# Tuning a nanobody against the kinase RsbW

The target is the serine-protein kinase RsbW from a Chlamydiota bacterium, or possibly one domain of it. The binder, a nanobody, addresses a site made mostly of helices.

Target sequence: MTSSTRSFPTDLSILPHILSWVRKQVEDTPLDFSDKMRIELALEEAVVNMIQHGTAKKFTLICRHKPNREIEFELSDQGDSFNPLTHPERQNKDLPIEEIEVGGVGLPLMKKCMDALFYRREGEKNILTMVKNI

Starting nanobody: QVQLQESGGGLVQAGGSLRLSCAASGSVSGSKGAGWYRQAPGKEREQVAGIFSPDSKEYADSVKGRFTISRDNDTVYLQMNSLKPEDTAVYYCAALVLIRGGGFDIFEYWGQGTQVTVSS

Backbone model:
């Protein structure tokens, strides 16, 4: 098992740098490109949702790679309690797909991209765990 | 219903260039990511390149520095430079498309392929 950790400010302007870090974590896995894209899409949705709806000024991503089993991403912050898995889905159903903004789909999109999603509140931390089977 | 159509294949001499295009019918503006794959006769299909966003691209080691994937609205491109005989294959595009239907869903769609032949 290998593990990588990076902290970022909660700032949409650095989203490309955040996603570049995520891509680097999956680059050497045996996942096909479609699954790597799904991971990146799920992480983008989760991070944008946290930045737009959370109160933290920084957050931490941890990637844990368990060879031949799974890759896991953990998104944590010390903002106010916010469970993205129980937050009501934004109602973008009436919008054309091209007008749906990143972060506007939420849990349904993350569930289609990942194999498991978990949320916990640990002390003053929000922790979202996202798992993709290998 | 989304259908993908590749174009731009053909015969080219080694060292030459080709540009593949992948156009879609239907609503592709919800495309979340796209890629190019290739398959030579008698071999397994392999990933060539993928694009999630302008800043999120991935390439097979065998094509790095020679191929560039890009996307312009509803069309995905693969610019292939410094072609080698080993690049001879049928090239397929694939896309992850967000579909509105009772809820949001993501599907992977494939084109029928375009032949690229690189002569020595």
């Amino acid at each position: 098992m290998t593990s990588s950790t990076r902290s970022f400010p909660t700032d949409l302007s650095i989203l490309p740098h955040i996603l570049s870090w995520v891509r680097k974590q999956v680059e050497d896995t045996p996942l096909d490109f479609s699954d790597k894209m799904r991971i990146e899409l799920a992480l983008e949705e989760a991070v944008v949702n946290m930045i737009q709806h959370g109160t933290a000024k920084k957050f931490t991503l941890i990637c844990r790679h368990k060879p031949n089993r799974e890759i896991e991403f953990e998104l944590s912050d010390q903002g106010d309690s916010f469970n993205p898995l129980t937050h009501p889905e934004r109602q973008n159903k009436d919008l054309p797909i091209e007008e749906i903004e990143v972060g506007g789909v939420g849990l349904p999109l993350m569930k289609k991209c990942m194999d498991a999603l978990f949320y916990r509140r640990e002390g003053e931390k929000n922790i979202l765990t996202m798992v993709k089977n290998i | 219903q989304v259908q993908l159509q590749e174009s731009g294949g053909g015969l080219v001499q080694a060292g030459g260039s080709l540009r593949l295009s992948c156009a879609a019918s239907g609503s592709v503006s919800g495309s979340k990511g796209a890629g190019w794959y290739r398959q030579a006769p008698g071999k397994e299909r392999e990933q060539v390149a993928g694009i999630f966003s302008p800043d999120s691209k991935e390439y097979a080691d065998s094509v790095k520095g020679r191929f560039t994937i890009s996307r312009d609205n509803d069309t995905v491109y693969l610019q292939m430079n410094s072609l080698k005989p080993e690049d001879t294959a049928v090239y397929y595009c694939a896309a992850l498309v967000l579909i509105r239907g009772g809820g949001f869903d993501i599907f992977e769609y494939w084109g029928q392929g375009t032949q690229v032949t690189v002569s020595s």

Numbering is sequential along each chain, not by an antibody scheme. All structures and binding changes here are computed predictions, not observations. Each design mutates the template, the best nanobody so far, and is compared with it.

## Design 1: S56T/L96E

Binder S56 in CDR2 grazes target R23, while L96 in CDR3 packs against target M37 and R38. What do threonine and glutamate do here?

Prediction: The design ranks far worse and has no reliable pose. Glutamate might seem to suit R38, but placing a charge against M37 probably spoils a hydrophobic contact. S56T may also contribute.

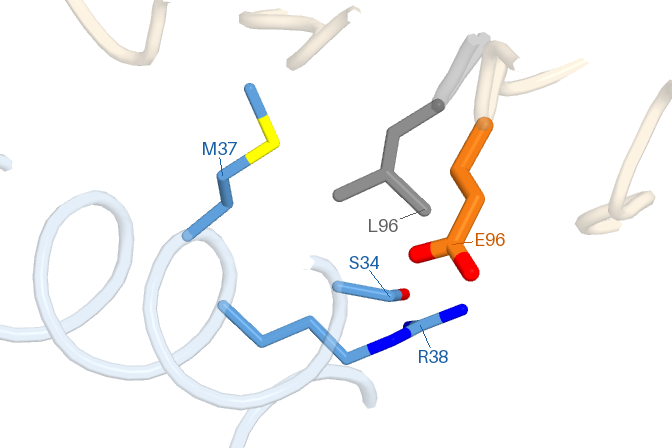
L96E overlaid on the template's pose near target S34, M37 and R38, with the old side chain gray, the new one orange and target residues blue. These views use one predicted model apiece and draw its polar contacts as dashes; some don't hold up in repeat predictions, and the text doesn't count them.

## Design 2: G50R/L98P

Binder G50 in CDR2 brushes target F33, and L98 in CDR3 rests on target I97. How do arginine and proline fare?

Prediction: Binding is expected to be much weaker, and the model finds no convincing complex. Arginine may be too bulky beside F33, or proline may distort CDR3.

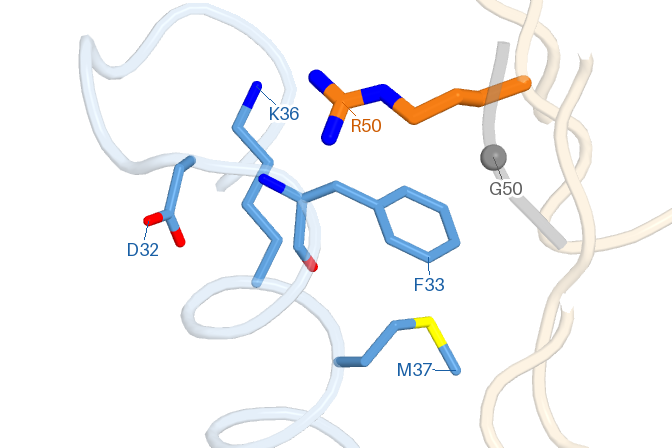
G50R with target D32, F33, K36 and M37.

## Design 3: G33V/I106L

Binder G33 in CDR1 hardly reaches target M37, and I106 in CDR3 packs on target L109. What follows from valine and leucine?

Prediction: This pair ranks far better and becomes the template. The pose shifts: binder V33 and K32 pack on target M37, L106 moves against target R38, and framework Y37 packs and hydrogen-bonds with target D32. CDR3 gives up packing on target I97 and I100. Covering the nonpolar M37 plausibly helps, though neither mutation can be credited alone.

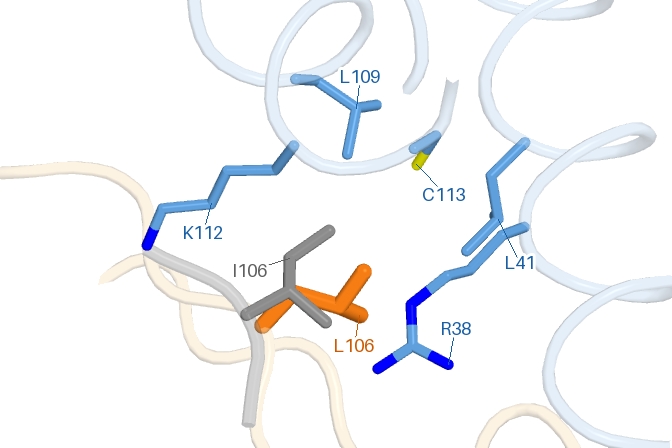
I106L with target R38, L41, L109, K112 and C113.

## Design 4: G102R/F104V

In the binder's CDR3, G102 has no lasting contact and F104 lies against target V105 and L109. What happens when the first grows and the second shrinks?

Prediction: The nanobody is predicted to bind far more weakly. Binder R102 only skims target L95, while V104 keeps the ring's partners. Valine may cover this hydrophobic surface less fully, but the contacts do not explain so large a drop.

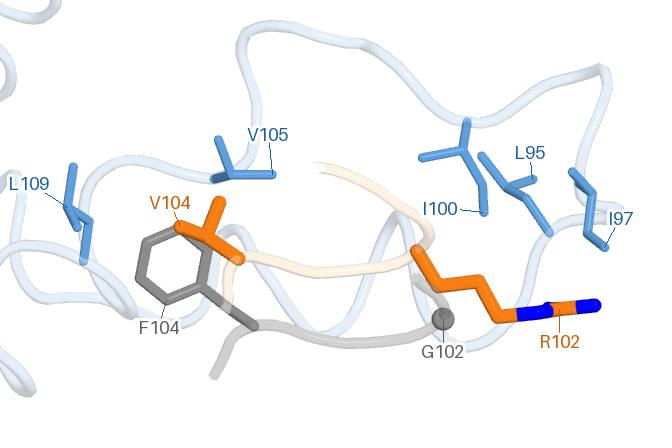
F104V and G102R with target L95, I97, I100, V105 and L109.

## Design 5: F52Y/E108G

Binder F52 in CDR2 packs on target F33 and M37. E108 in CDR3 forms a salt bridge with target R38 but sits near the like-charged target D32. How does adding a hydroxyl and removing the acid play out?

Prediction: It ranks much worse, with no dependable pose. Glycine cannot make the salt bridge, and the hydroxyl may fit poorly among nonpolar neighbors. Either could be responsible.

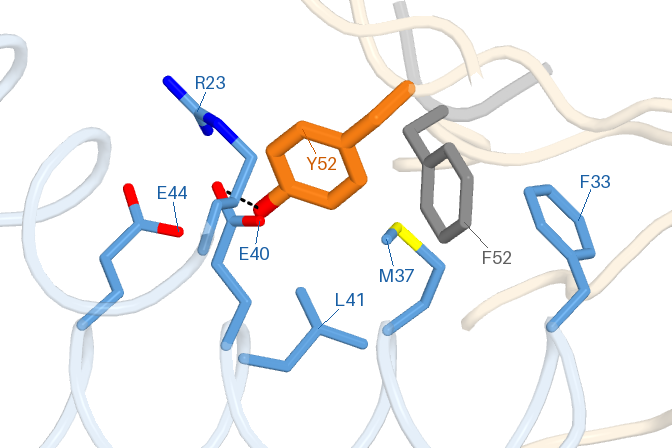
F52Y with target R23, F33, M37, E40, L41 and E44.

## Design 6: P54D/S56F/G102R

Binder P54 in CDR2 and G102 in CDR3 make no steady contact, and S56 only grazes target R23. What do an acid, a ring and an arginine bring?

Prediction: The design is predicted to bind more tightly, and all three mutations enter the template. Binder D54 forms a salt bridge with target R23 and F56 packs against it, a likely source of the gain since arginine pairs well with acids and aromatic rings. R102 finds no stable partner. Its presence here points to F104V as the main problem in design 4.

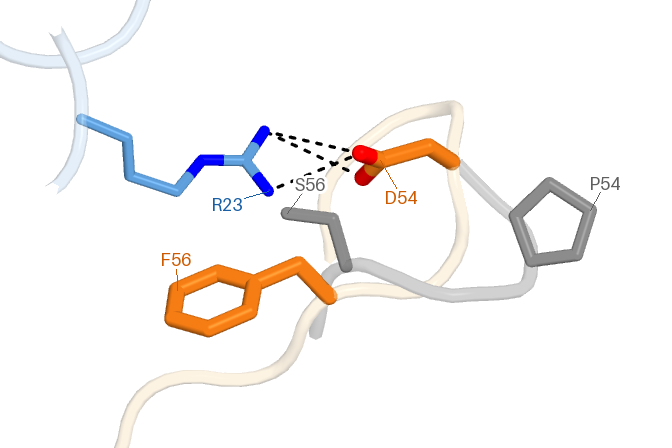
S56F and P54D with target R23.

## Design 7: A34I/E108D

Binder A34 in CDR1 lightly touches target F33. Binder E108 hydrogen-bonds to target S34 and pairs with R38, still close to target D32. What comes of a larger residue at 34 and a shorter acid at 108?

Prediction: The result ranks better and is the new template. Binder D108 keeps both bonds without the close approach to D32, and L106 gains packing on target R38. Less charge repulsion is a plausible reason. Binder I34 has no steady target contact, though it could act indirectly.

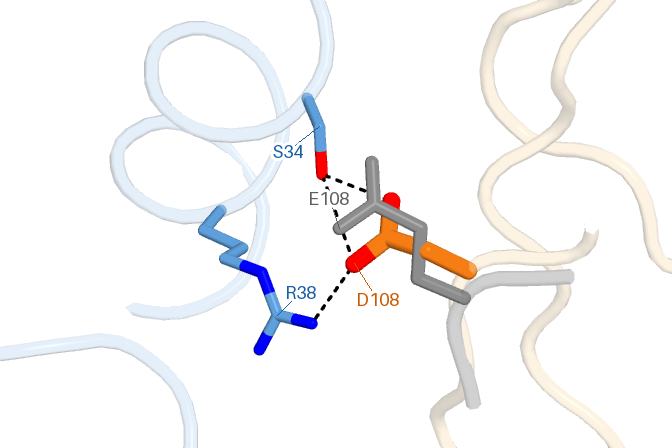
E108D with target S34 and R38.

## Design 8: F52P/R100G

Binder F52 now packs on target M37, and R100 in CDR3 skims target V105 and L109. What is the effect of proline and glycine?

Prediction: Much weaker binding is predicted. P52 still meets M37, and binder G100 brushes target I97 and I100. In CDR1, I34 gains packing on target F33, S34 and M37, but V33 loses F33 and M37, and K32 loses target L41. The ring at 52 may help keep CDR1 in place.

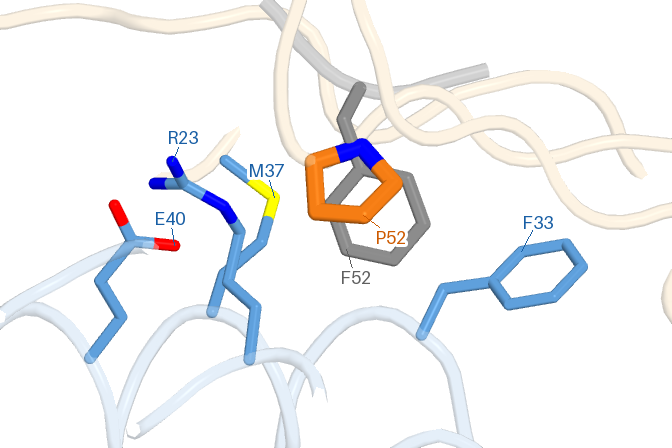
F52P with target R23, F33, M37 and E40.

## Design 9: E58F/G103L

Binder E58 in CDR2 packs on target F33 and makes a salt bridge with K36. G103 in CDR3 just reaches target V105. How do two hydrophobic replacements compare?

Prediction: They rank far worse. Binder F58 packs on target F33 and K36, and L103 on target K112, but the salt bridge is gone and the pose shifts. New contacts form, including binder D105 with target R38, while Q47 loses its bond to the target L31 backbone and L106 leaves R38. The charge pair with K36 may help anchor the pose.

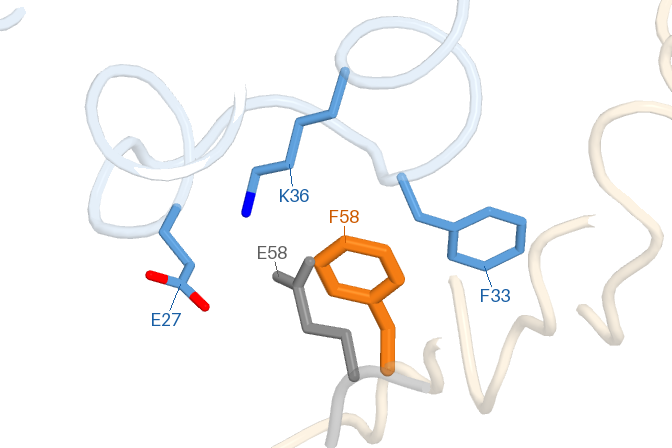
E58F with target E27, F33 and K36.

## Design 10: F52L/G103F

Binder F52 rests on target M37, and G103 grazes target V105. What if they become leucine and phenylalanine?

Prediction: The modelled binding is far weaker. L52 packs on target K36 and M37, while binder F103 has no steady partner. CDR1 trades contacts just as in design 8, supporting the idea that the ring at 52 positions it. Losing the glycine could also strain CDR3.

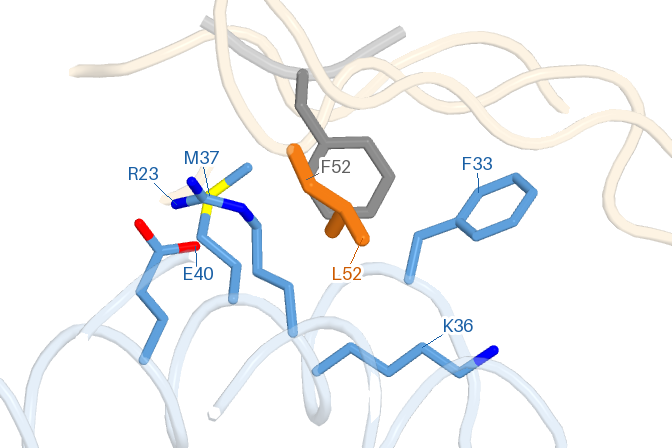
F52L with target R23, F33, K36, M37 and E40.

## Design 11: K32Q/L106V

Binder K32 packs on target M37 and L41, and L106 on target R38 and K112. How do glutamine and valine perform?

Prediction: This design ranks worse. Q32 keeps the lysine's contacts, but V106 only brushes target R38, L41, L109, K112 and C113. Although binder D105 gains packing on K112, valine is probably too short to fill the space leucine occupies.

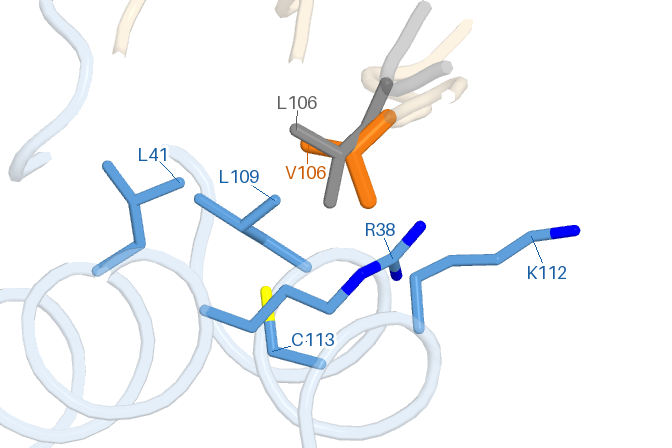
L106V with target R38, L41, L109, K112 and C113.

## Design 12: F104Y/D108E

Binder F104 packs on target V105, P108, L109 and K112, while D108 bonds with target S34 and R38. What do two conservative mutations change?

Prediction: The pair is predicted to bind more weakly. Y104 merely grazes K112, suggesting that a hydroxyl suits this patch poorly. Binder E108 keeps the S34 hydrogen bond but again nears target D32, and here lacks the salt bridge. Binder L106 trades target R38 for L109, and Y37 loses target F33.

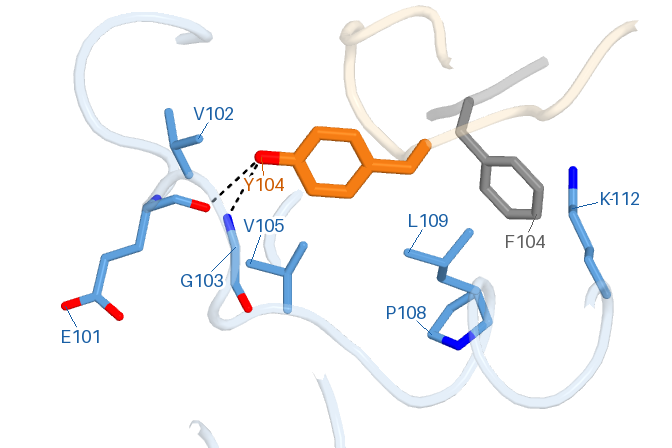
F104Y with target V105, P108, L109 and K112.

## Design 13: G35D/D108L

Binder G35 in CDR1 is in slight contact with target F33, and D108 holds target S34 and R38. What happens when 35 gains an acid and 108 loses one?

Prediction: The design ranks far worse, and its pose is uncertain. Leucine can make neither of D108's polar bonds, and a charge beside F33 is probably unfavorable too.

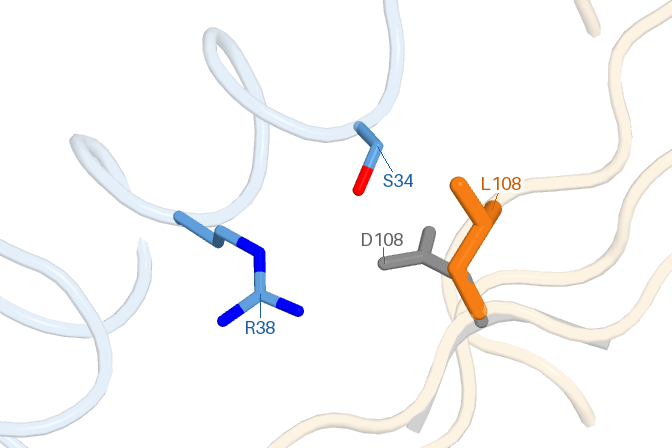
D108L overlaid on the template's pose near target S34 and R38.

## Design 14: K32Y/L98T/L106N

Binder K32 lies on target M37 and L41, L98 now only skims target L41 and L109, and L106 packs on target R38 and K112. How do tyrosine, threonine and asparagine fit?

Prediction: Far weaker binding is expected, and no trustworthy pose emerges. Replacing both leucines with polar residues likely strips hydrophobic cover from the site, though the bulk of Y32 may also matter.

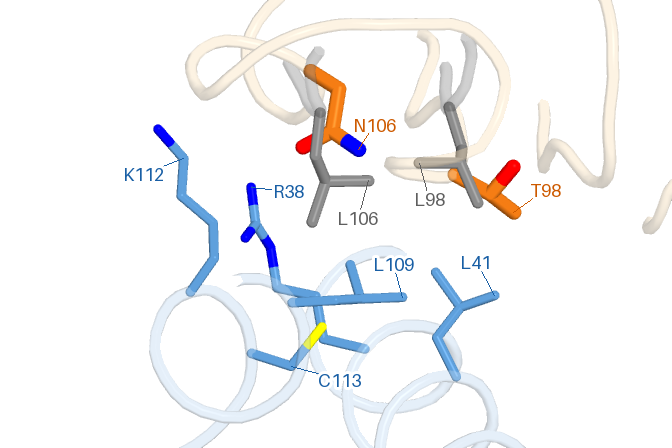
L106N and L98T overlaid on the template's pose near target R38, L41, L109, K112 and C113.

## Design 15: L98Y/R100H

Binder L98 brushes target L41 and L109, and R100 brushes target V105 and L109. What do rings do at these CDR3 positions?

Prediction: The design ranks worse. Y98 only grazes target V105 and L109, while H100 packs on target E101. These contacts offer no clear explanation.

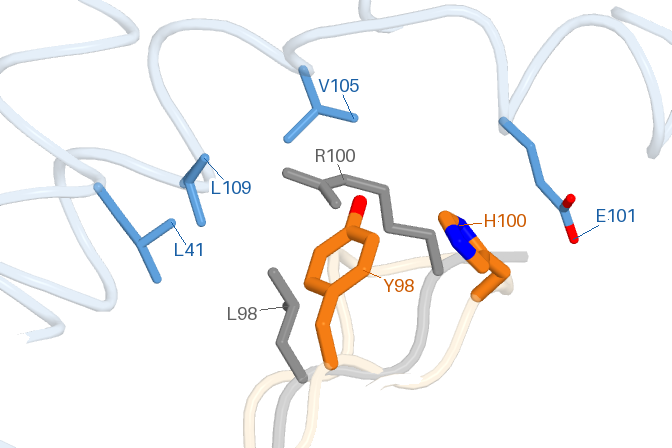
R100H and L98Y with target L41, E101, V105 and L109.

## The resulting nanobody

The best overall is design 7, carrying G33V/A34I/P54D/S56F/G102R/I106L/E108D. It ranks far better than the start, and its predicted interface is confident.

Final sequence: QVQLQESGGGLVQAGGSLRLSCAASGSVSGSKVIGWYRQAPGKEREQVAGIFSDDFKEYADSVKGRFTISRDNDTVYLQMNSLKPEDTAVYYCAALVLIRGRGFDLFDYWGQGTQVTVSS

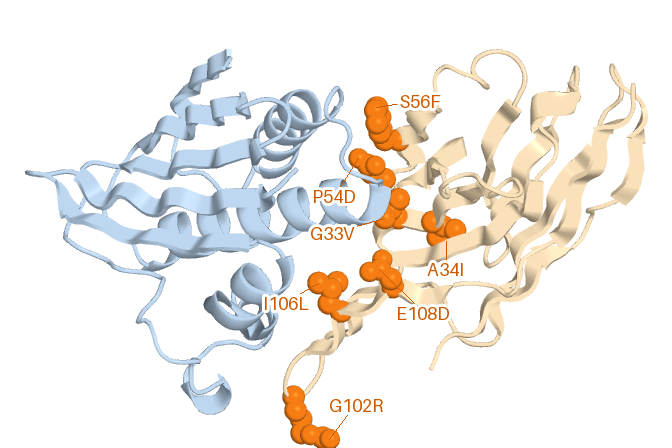
The final complex, with the target pale blue, the binder pale orange and side chains that differ from the start as orange spheres.

## What this target wants

The predictions favor nonpolar packing around target F33 and M37, supplied by binder V33, F52, L96 and framework Y37. Binder K32 spans target M37 and L41, while framework Q47 hydrogen-bonds to the backbone of target L31 and F33. In CDR3, they favor phenylalanine at 104 against target V105, P108, L109 and K112, and leucine at 106 against target R38 and K112.

Around this core, the favored designs meet the target's positive charges with acids: binder D54 with R23, aided by F56; E58 with K36; and the short D108 with R38, also bonding to target S34.

The predictions argue against removing the acids at binder 58 and 108, lengthening 108 toward target D32, charging 96, shrinking 106 or making it polar, and replacing either F52 or F104, even with tyrosine. Because mutations always come in groups, each of these preferences is an inference.